# Minibinder variants against an HTH arsR-type domain-containing protein

The starting design was a 94-residue minibinder with four helices, modelled against a largely helical surface of its target, an HTH arsR-type domain-containing protein.

Target sequence: MVKFHDAALDRTFSALADPTRRALLARLENGEDMSVSDLARPLPMSLPAVMKHLDVLADAGLIERHKSGRTVSCRINAAPMEDAMKWLIHYQRFWEQSLERLAKFLERKKAEKGK

Starting binder sequence: GGEEDEEEIKLIDKILEIVDIAKDPKKLEKVAEKAETHEESEELIQKISKNIDAGVKIAKEAGEPQADDFEAGLNILKLPAIVLIFLVLIKKNQ

Here is the predicted structure of the unmutated complex.
Amino acid sequence: MVKFHDAALDRTFSALADPTRRALLARLENGEDMSVSDLARPLPMSLPAVMKHLDVLADAGLIERHKSGRTVSCRINAAPMEDAMKWLIHYQRFWEQSLERLAKFLERKKAEKGK
Amino acid sequence: GGEEDEEEIKLIDKILEIVDIAKDPKKLEKVAEKAETHEESEELIQKISKNIDAGVKIAKEAGEPQADDFEAGLNILKLPAIVLIFLVLIKKNQ
Repeated sequence: MVKFHDAALDRTFSALADPTRRALLARLENGEDMSVSDLARPLPMSLPAVMKHLDVLADAGLIERHKSGRTVSCRINAAPMEDAMKWLIHYQRFWEQSLERLAKFLERKKAEKGK
Repeated sequence: GGEEDEEEIKLIDKILEIVDIAKDPKKLEKVAEKAETHEESEELIQKISKNIDAGVKIAKEAGEPQADDFEAGLNILKLPAIVLIFLVLIKKNQ
């Protein structure tokens, strides 16, 4: 039986839940390579702390790192996000139903207040 | 009173607008496409999260029997909103 990447999805969700990691990905959003030093420059954190975030992103497959001379550069890879979204869409009806129930409760609450 | 009820109605209306967007991936994508920067995308993520949390809080404080079920499902839903909004940003800028 082929098991489709539950651990990979966990790593992707964990990676994207952190706003610092989203900010790092955003600096790579145009698809161009960017050095680790340039990625770290605007952040109020040490280079080793940035590198730990980049390790998490790389383990999730959200960036690729490569060495050119003495420079380590990063580039974004959106494929794991697309995989995560496909998985989440598979369960879309559950979320839509949960939000619909909340909306119906709030509409009842509003109607009670308006009387 | 009447002024407190009016303010709560306005809060509920704002929450309902966000819920309507968040429950429909096509509507969420359209809203996300308007964000031109990472900062705008993050603001949208926080707006969605804040309003969903506020709706759950109202349900819990009212003693709604299904409030815990709402909360469980809606905490998972924050991840789809985050993923979709950020994916739109990346695709738009590539």

Binder helix 1 ran along the target's C-terminal helix, from L99 to K113. Helix 3 reached target R22 near one end and target F105 at the other. Helix 4 passed from target L102 and W95, across a hydrophobic patch formed by L88, M85 and M81, to target E29.

All structures and effects described here were computed by a predictive model, and none was measured. Each mutant was made from the running best and compared with it.

## 1. L16N

With L16N, the predicted affinity of the binder for the target fell. The leucine in helix 1 had rested against target A103, L106 and E107, whereas asparagine made only a hydrogen bond to E107. The salt bridge from binder D13 to target K110 also disappeared. One polar contact probably could not compensate for the lost nonpolar packing, and the starting design remained the running best.

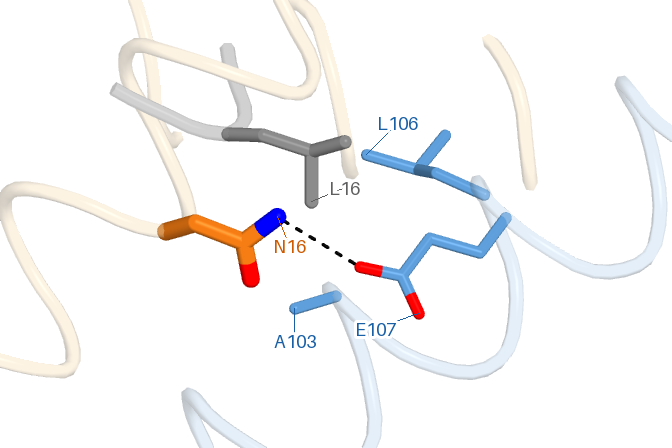
Binder L16N beside target A103, L106 and E107, with the old side chain in gray, the new one in orange and target residues in blue. Dashes in these pictures mark polar contacts in a single prediction; a bond that most other predictions lack is treated as absent in the text.

## 2. P80F

When P80F was applied to the binder, predicted binding went up sharply. Proline in helix 4 had touched target L88 and W95. Phenylalanine kept both and added M85, while binder V83 gained target M81. The aromatic ring likely filled this hydrophobic patch more fully, and removing a proline may also have steadied the helix. This mutant became the running best.

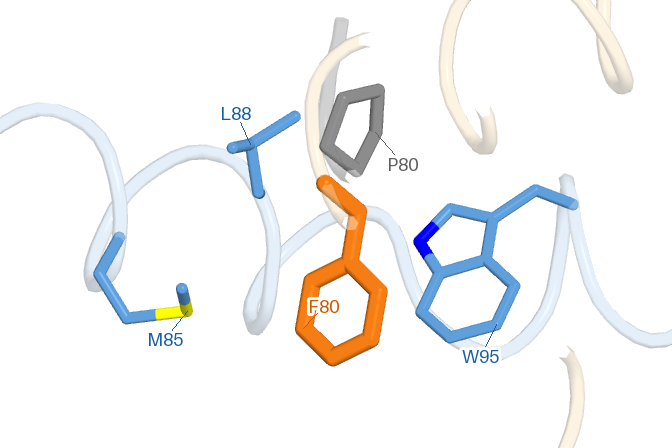
Binder P80F with target M85, L88 and W95.

## 3. E64Y/L79W/F80K

Computed binding strength for E64Y/L79W/F80K was lower than for the running best. Lysine at binder position 80 hydrogen-bonded to target Q92 but let go of L88 and W95. Tyrosine in the binder's loop lost the salt bridge to target R108, and tryptophan at 79 spread from target F13 to L16, A17 and L88. Putting a charge in the hydrophobic patch was a plausible cause, although this mutant did not separate the three substitutions.

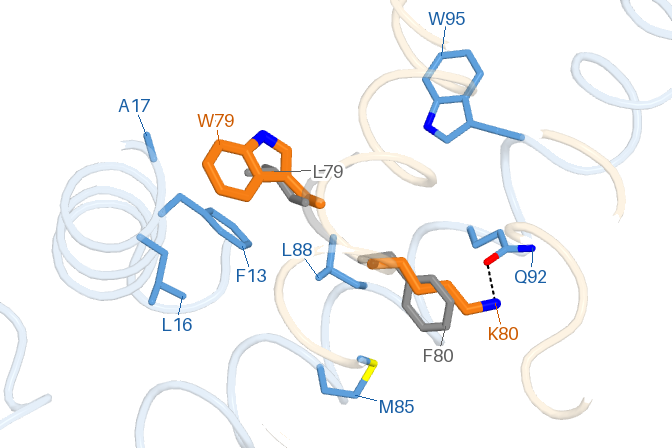
Binder F80K and L79W with target F13, L16, A17, M85, L88, Q92 and W95.

## 4. A72G

Against the target, A72G made for an essentially unchanged binder in the prediction. Neither alanine nor glycine at this helix 4 position held a consistent contact with the target, so the methyl group apparently contributed little to the interface. The substitution was not kept.

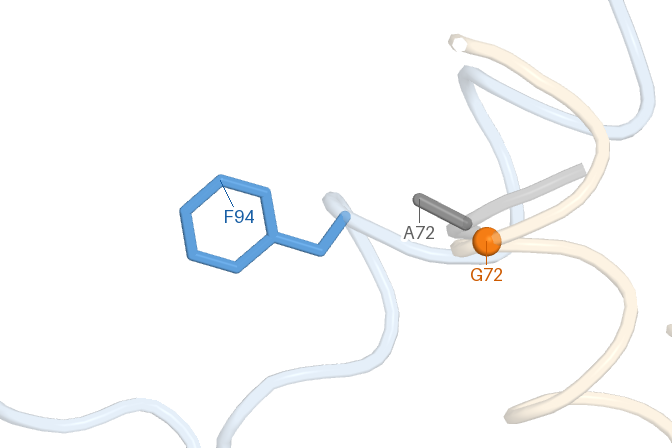
Binder A72G with target F94.

## 5. H38E/F86K/I90E

With H38E/F86K/I90E, modelled affinity dropped. In helix 3, glutamate at 38 kept target A26 but lost R22 and A23. In helix 4, lysine at 86 gave up target L25, A26 and M81, forming a salt bridge to E29 and a hydrogen bond to the R22 backbone. Glutamate at 90 left target I76 and M81 for A78. Together, the new charges seemed to cost more in packing than they returned in polar contacts.

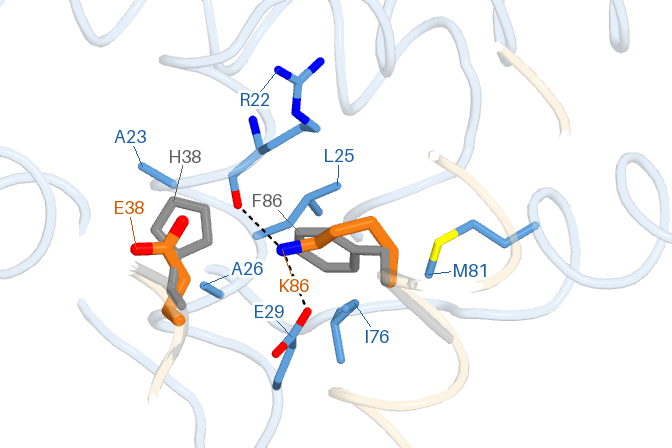
Binder F86K and H38E with target R22, A23, L25, A26, E29 and M81.

## 6. D5N/L16V/F86V

When D5N/L16V/F86V was applied, predicted binding stayed flat. Asparagine in helix 1 exchanged a salt bridge with target K113 for a hydrogen bond to its backbone. Binder V16 retained only target L106, and binder V86 retained target R22 and M81. Compared with the earlier asparagine at 16 and lysine at 86, this suggested that nonpolar character mattered more than size at these positions. The running best did not change.

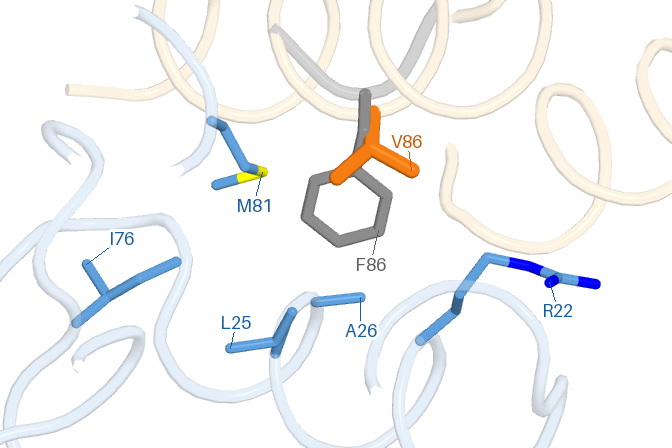
Binder F86V with target R22, L25, A26, I76 and M81.

## 7. L74A

Predicted binding strength for L74A was higher than for the running best. The helix 4 leucine had been lying against target L99 and L102, while alanine only grazed L99. Elsewhere, binder K23 gained a backbone hydrogen bond with target W95 and a salt bridge to E100, and binder A72 met target F94. The local loss of contact did not explain the improvement, though a smaller side chain may have let neighbouring residues settle closer. L74A was carried forward.

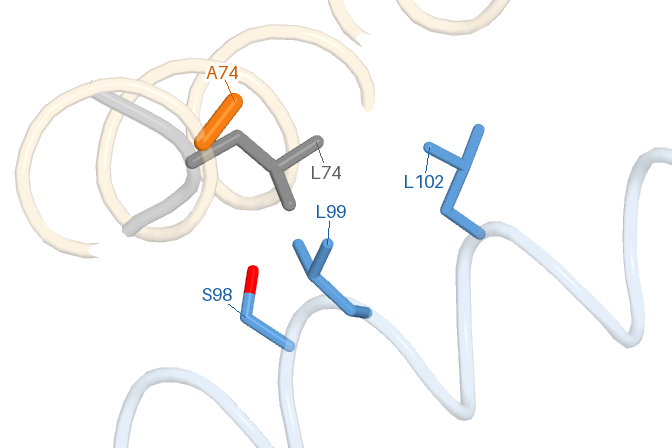
Binder L74A with target S98, L99 and L102.

## 8. L77A/F86M/L89R

L77A/F86M/L89R made for a better predicted binder. All three positions lay in helix 4. Alanine at 77 still reached target W95 and L99. Methionine at 86 kept target R22 and L25 and traded A26 and M81 for target L16. Arginine at 89 stayed against target E29 and added a salt bridge to it. Charge pairing, a more flexible side chain and reduced bulk could each have helped, and all three substitutions entered the running best together.

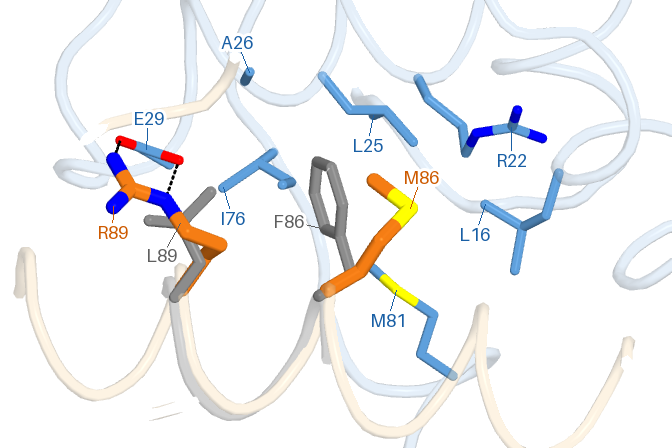
Binder F86M and L89R with target L16, R22, L25, A26, E29 and M81.

## 9. K23R

With K23R, computed affinity stayed about where it was. Lysine in helix 1 had touched target L99 and paired with E100. Arginine preserved both and added a salt bridge to target E96. The extra pairing may have been worth little because water competes for charged groups, and lysine was retained.

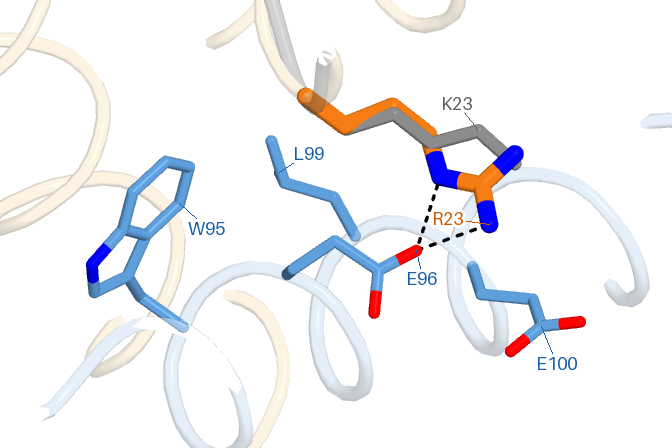
Binder K23R with target W95, E96, L99 and E100.

## 10. H38M/E42Q/A72L

Applying H38M/E42Q/A72L left modelled binding flat. In helix 3, methionine at 38 held target R22 and A26 but lost A23. Glutamine at 42 replaced the salt bridge to target R22 with hydrogen bonds to R22 and the P19 backbone. Leucine at 72 made fuller contact with target F94. These exchanges were either small or offset one another, and none was kept.

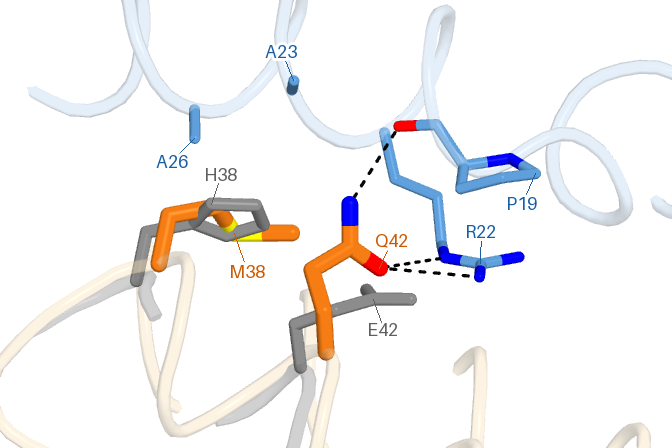
Binder H38M and E42Q with target P19, R22, A23 and A26.

## 11. D69Q/A77H/N93Y

Expected binding strength for D69Q/A77H/N93Y was level with the running best. Along helix 4, glutamine at 69 lost the aspartate's hydrogen bond to target S98 and its salt bridge to R101. Histidine at 77 met target W95 and L99, as alanine had, and tyrosine at 93 leaned on target E29 without the former hydrogen bond. Those polar contacts appeared dispensable, at least in this combination.

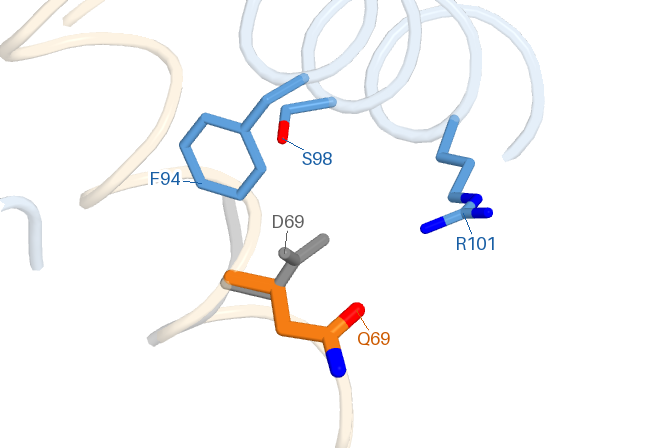
Binder D69Q with target F94, S98 and R101.

## 12. A62M

A62M made for a binder of much the same predicted strength. The longer side chain in helix 3 kept target F105 and extended to K109, but binder I12 lost its own contact with that lysine. One contact may simply have replaced another, and alanine stayed.

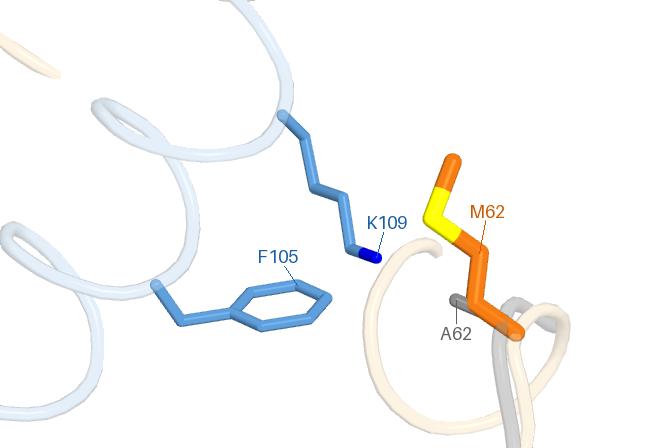
Binder A62M with target F105 and K109.

## 13. V83K

With V83K, predicted affinity fell steeply. Valine in helix 4 had nestled among target M81, M85 and L88. Lysine kept M85 and stretched toward target T12, F13, L16 and A84 without finding a salt bridge. Binder L87 also lost target M85, and binder I90 lost target M81. Burying an unpaired charge in nonpolar surroundings was the likely penalty, despite the lysine's wider reach.

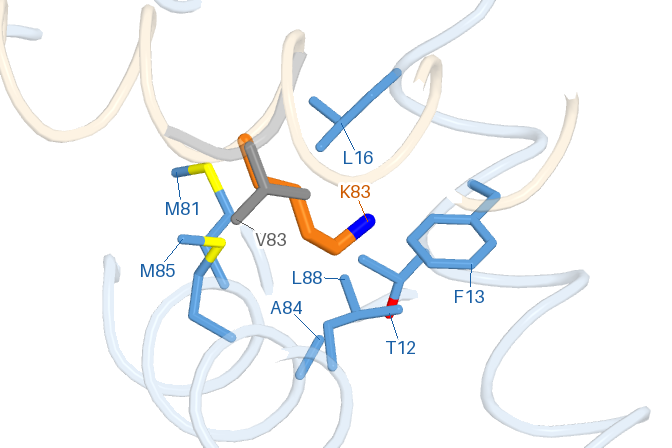
Binder V83K with target T12, F13, L16, M81, A84, M85 and L88.

## 14. E8Q/G73F/N93R

When E8Q/G73F/N93R was applied, computed binding held steady. Phenylalanine at 73 in helix 4 lay against target F94, W95 and S98, which glycine had scarcely reached, but binder A77 lost target W95. Glutamine at 8 gave up a salt bridge to target K113, while arginine at 93 formed one with target E29. Gains and losses may have cancelled, and the mutant was set aside.

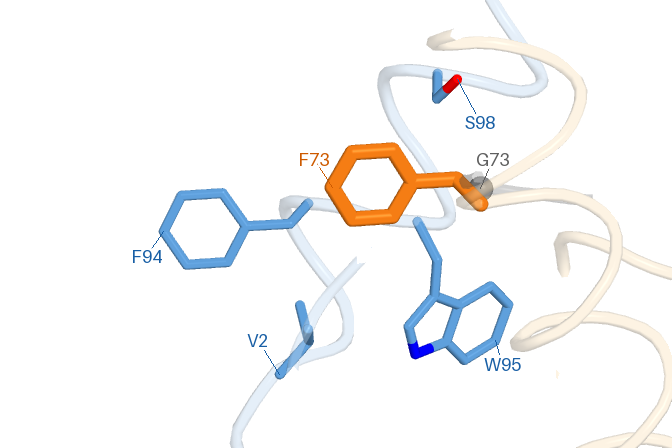
Binder G73F with target V2, F94, W95 and S98.

## 15. I90L

Modelled binding strength for I90L was on a par with the running best. Near the end of helix 4, leucine kept the isoleucine's contacts with target I76 and M81 and added E29 and A78. Either aliphatic shape seemed to suit the site, and isoleucine was retained.

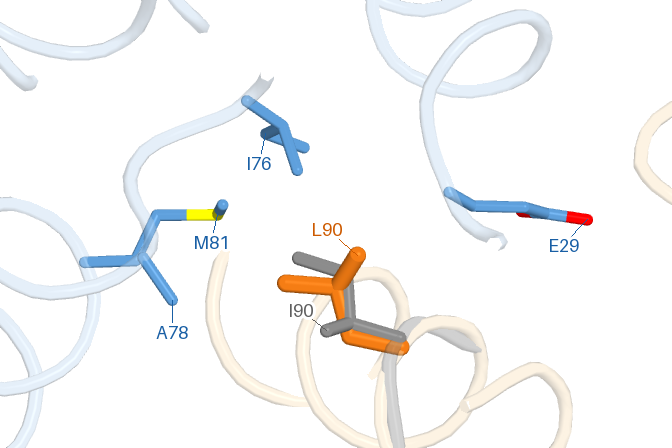
Binder I90L with target E29, I76, A78 and M81.

## 16. E8D/A59P/L79V

E8D/A59P/L79V made for a far worse binder in the prediction. The substituted residues kept their respective target partners, K113, F105 and F13, so their own contacts did not explain the drop. Elsewhere, binder P25, A62 and D69 lost interactions with target Q92, F105 and S98, respectively. Proline lacks the backbone hydrogen that helices use for bonding and may have distorted helix 3, but A59P was not tested alone.

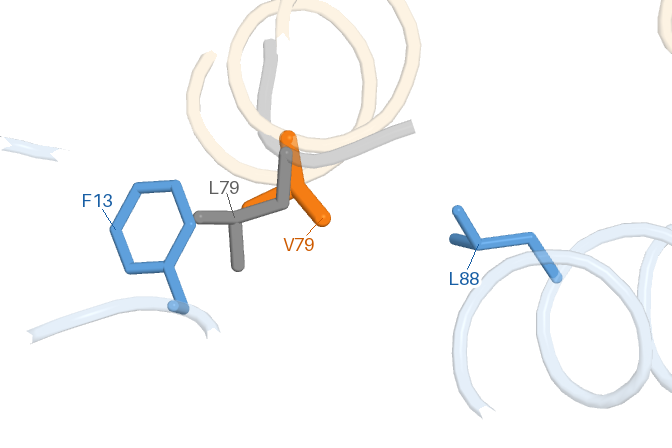
Binder L79V with target F13 and L88.

## 17. K23E/G73R/V83T

With K23E/G73R/V83T, expected affinity declined. Glutamate at 23 placed a negative charge beside target E100, where there had been a salt bridge. Threonine at 83 brought a hydroxyl into the hydrophobic patch and lost target L88, while arginine at 73 lay against target F94 and S98. Charge repulsion and added polarity at 83 were both plausible costs, but their shares could not be separated.

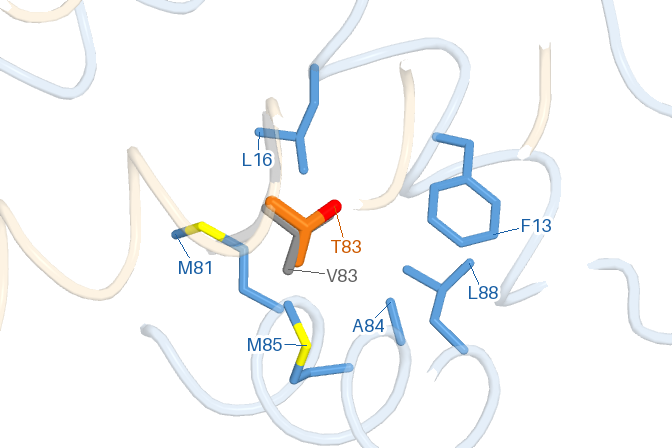
Binder V83T with target F13, L16, M81, A84, M85 and L88.

## 18. L79W

When L79W was applied alone, predicted binding stayed flat, and the substitution was not kept. Tryptophan in helix 4 touched target F13 just as leucine had, so its extra bulk brought no new partner. This pointed toward F80K or E64Y as the source of the loss in mutant 3, although the running best had changed since then.

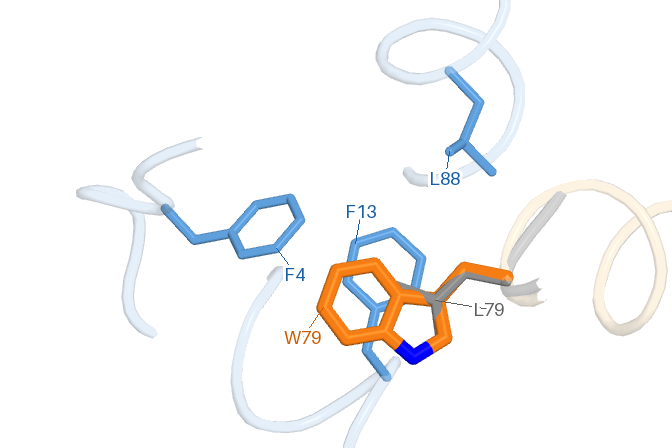
Binder L79W with target F4, F13 and L88.

## The final design and what the target wants

The best design overall was mutant 8, which carried L74A/L77A/P80F/F86M/L89R relative to the start. It was predicted to bind far better than the starting design, and its interface was modelled with confidence.

Final binder sequence: GGEEDEEEIKLIDKILEIVDIAKDPKKLEKVAEKAETHEESEELIQKISKNIDAGVKIAKEAGEPQADDFEAGANIAKLFAIVLIMLVRIKKNQ

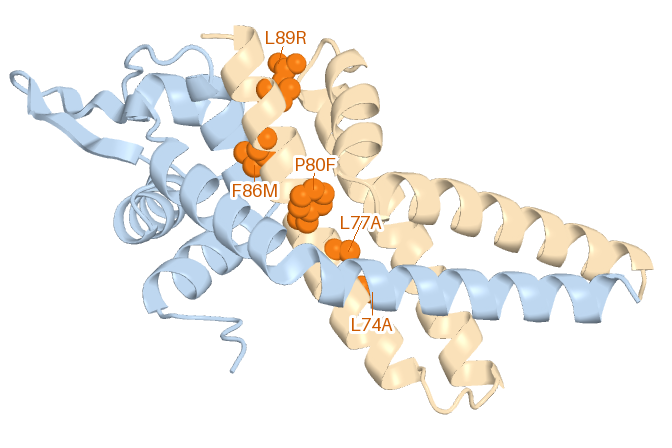
The final complex, with the target in pale blue, the binder in pale orange and the side chains that differ from the start as orange spheres.

The predictions favored a nonpolar face on binder helix 4 against target M81, M85, L88 and W95. Phenylalanine at binder position 80 gave the largest gain, and valine at 83 fared better than the mutants with a charged or polar residue there. Beside target L99, alanine was preferred to leucine at 74. Alanine at 77, methionine at 86 and an arginine at 89 facing target E29 were favored as a set.

Around this core, the predictions favored a nonpolar residue at binder position 16 against target L106. They were also consistent with hydrophobic side chains at 79, 86 and 90, and with lysine or arginine at 23 near target E100. Extra bulk at binder position 62 or 79, or another salt bridge from 23, brought no computed benefit.

The clearest things to avoid were a charge at binder position 83, asparagine at 16 and proline at 80. Evidence from combined substitutions also argued, less firmly, against lysine at 80, proline at 59, an acidic residue at 23, and charging positions 38, 86 and 90 together.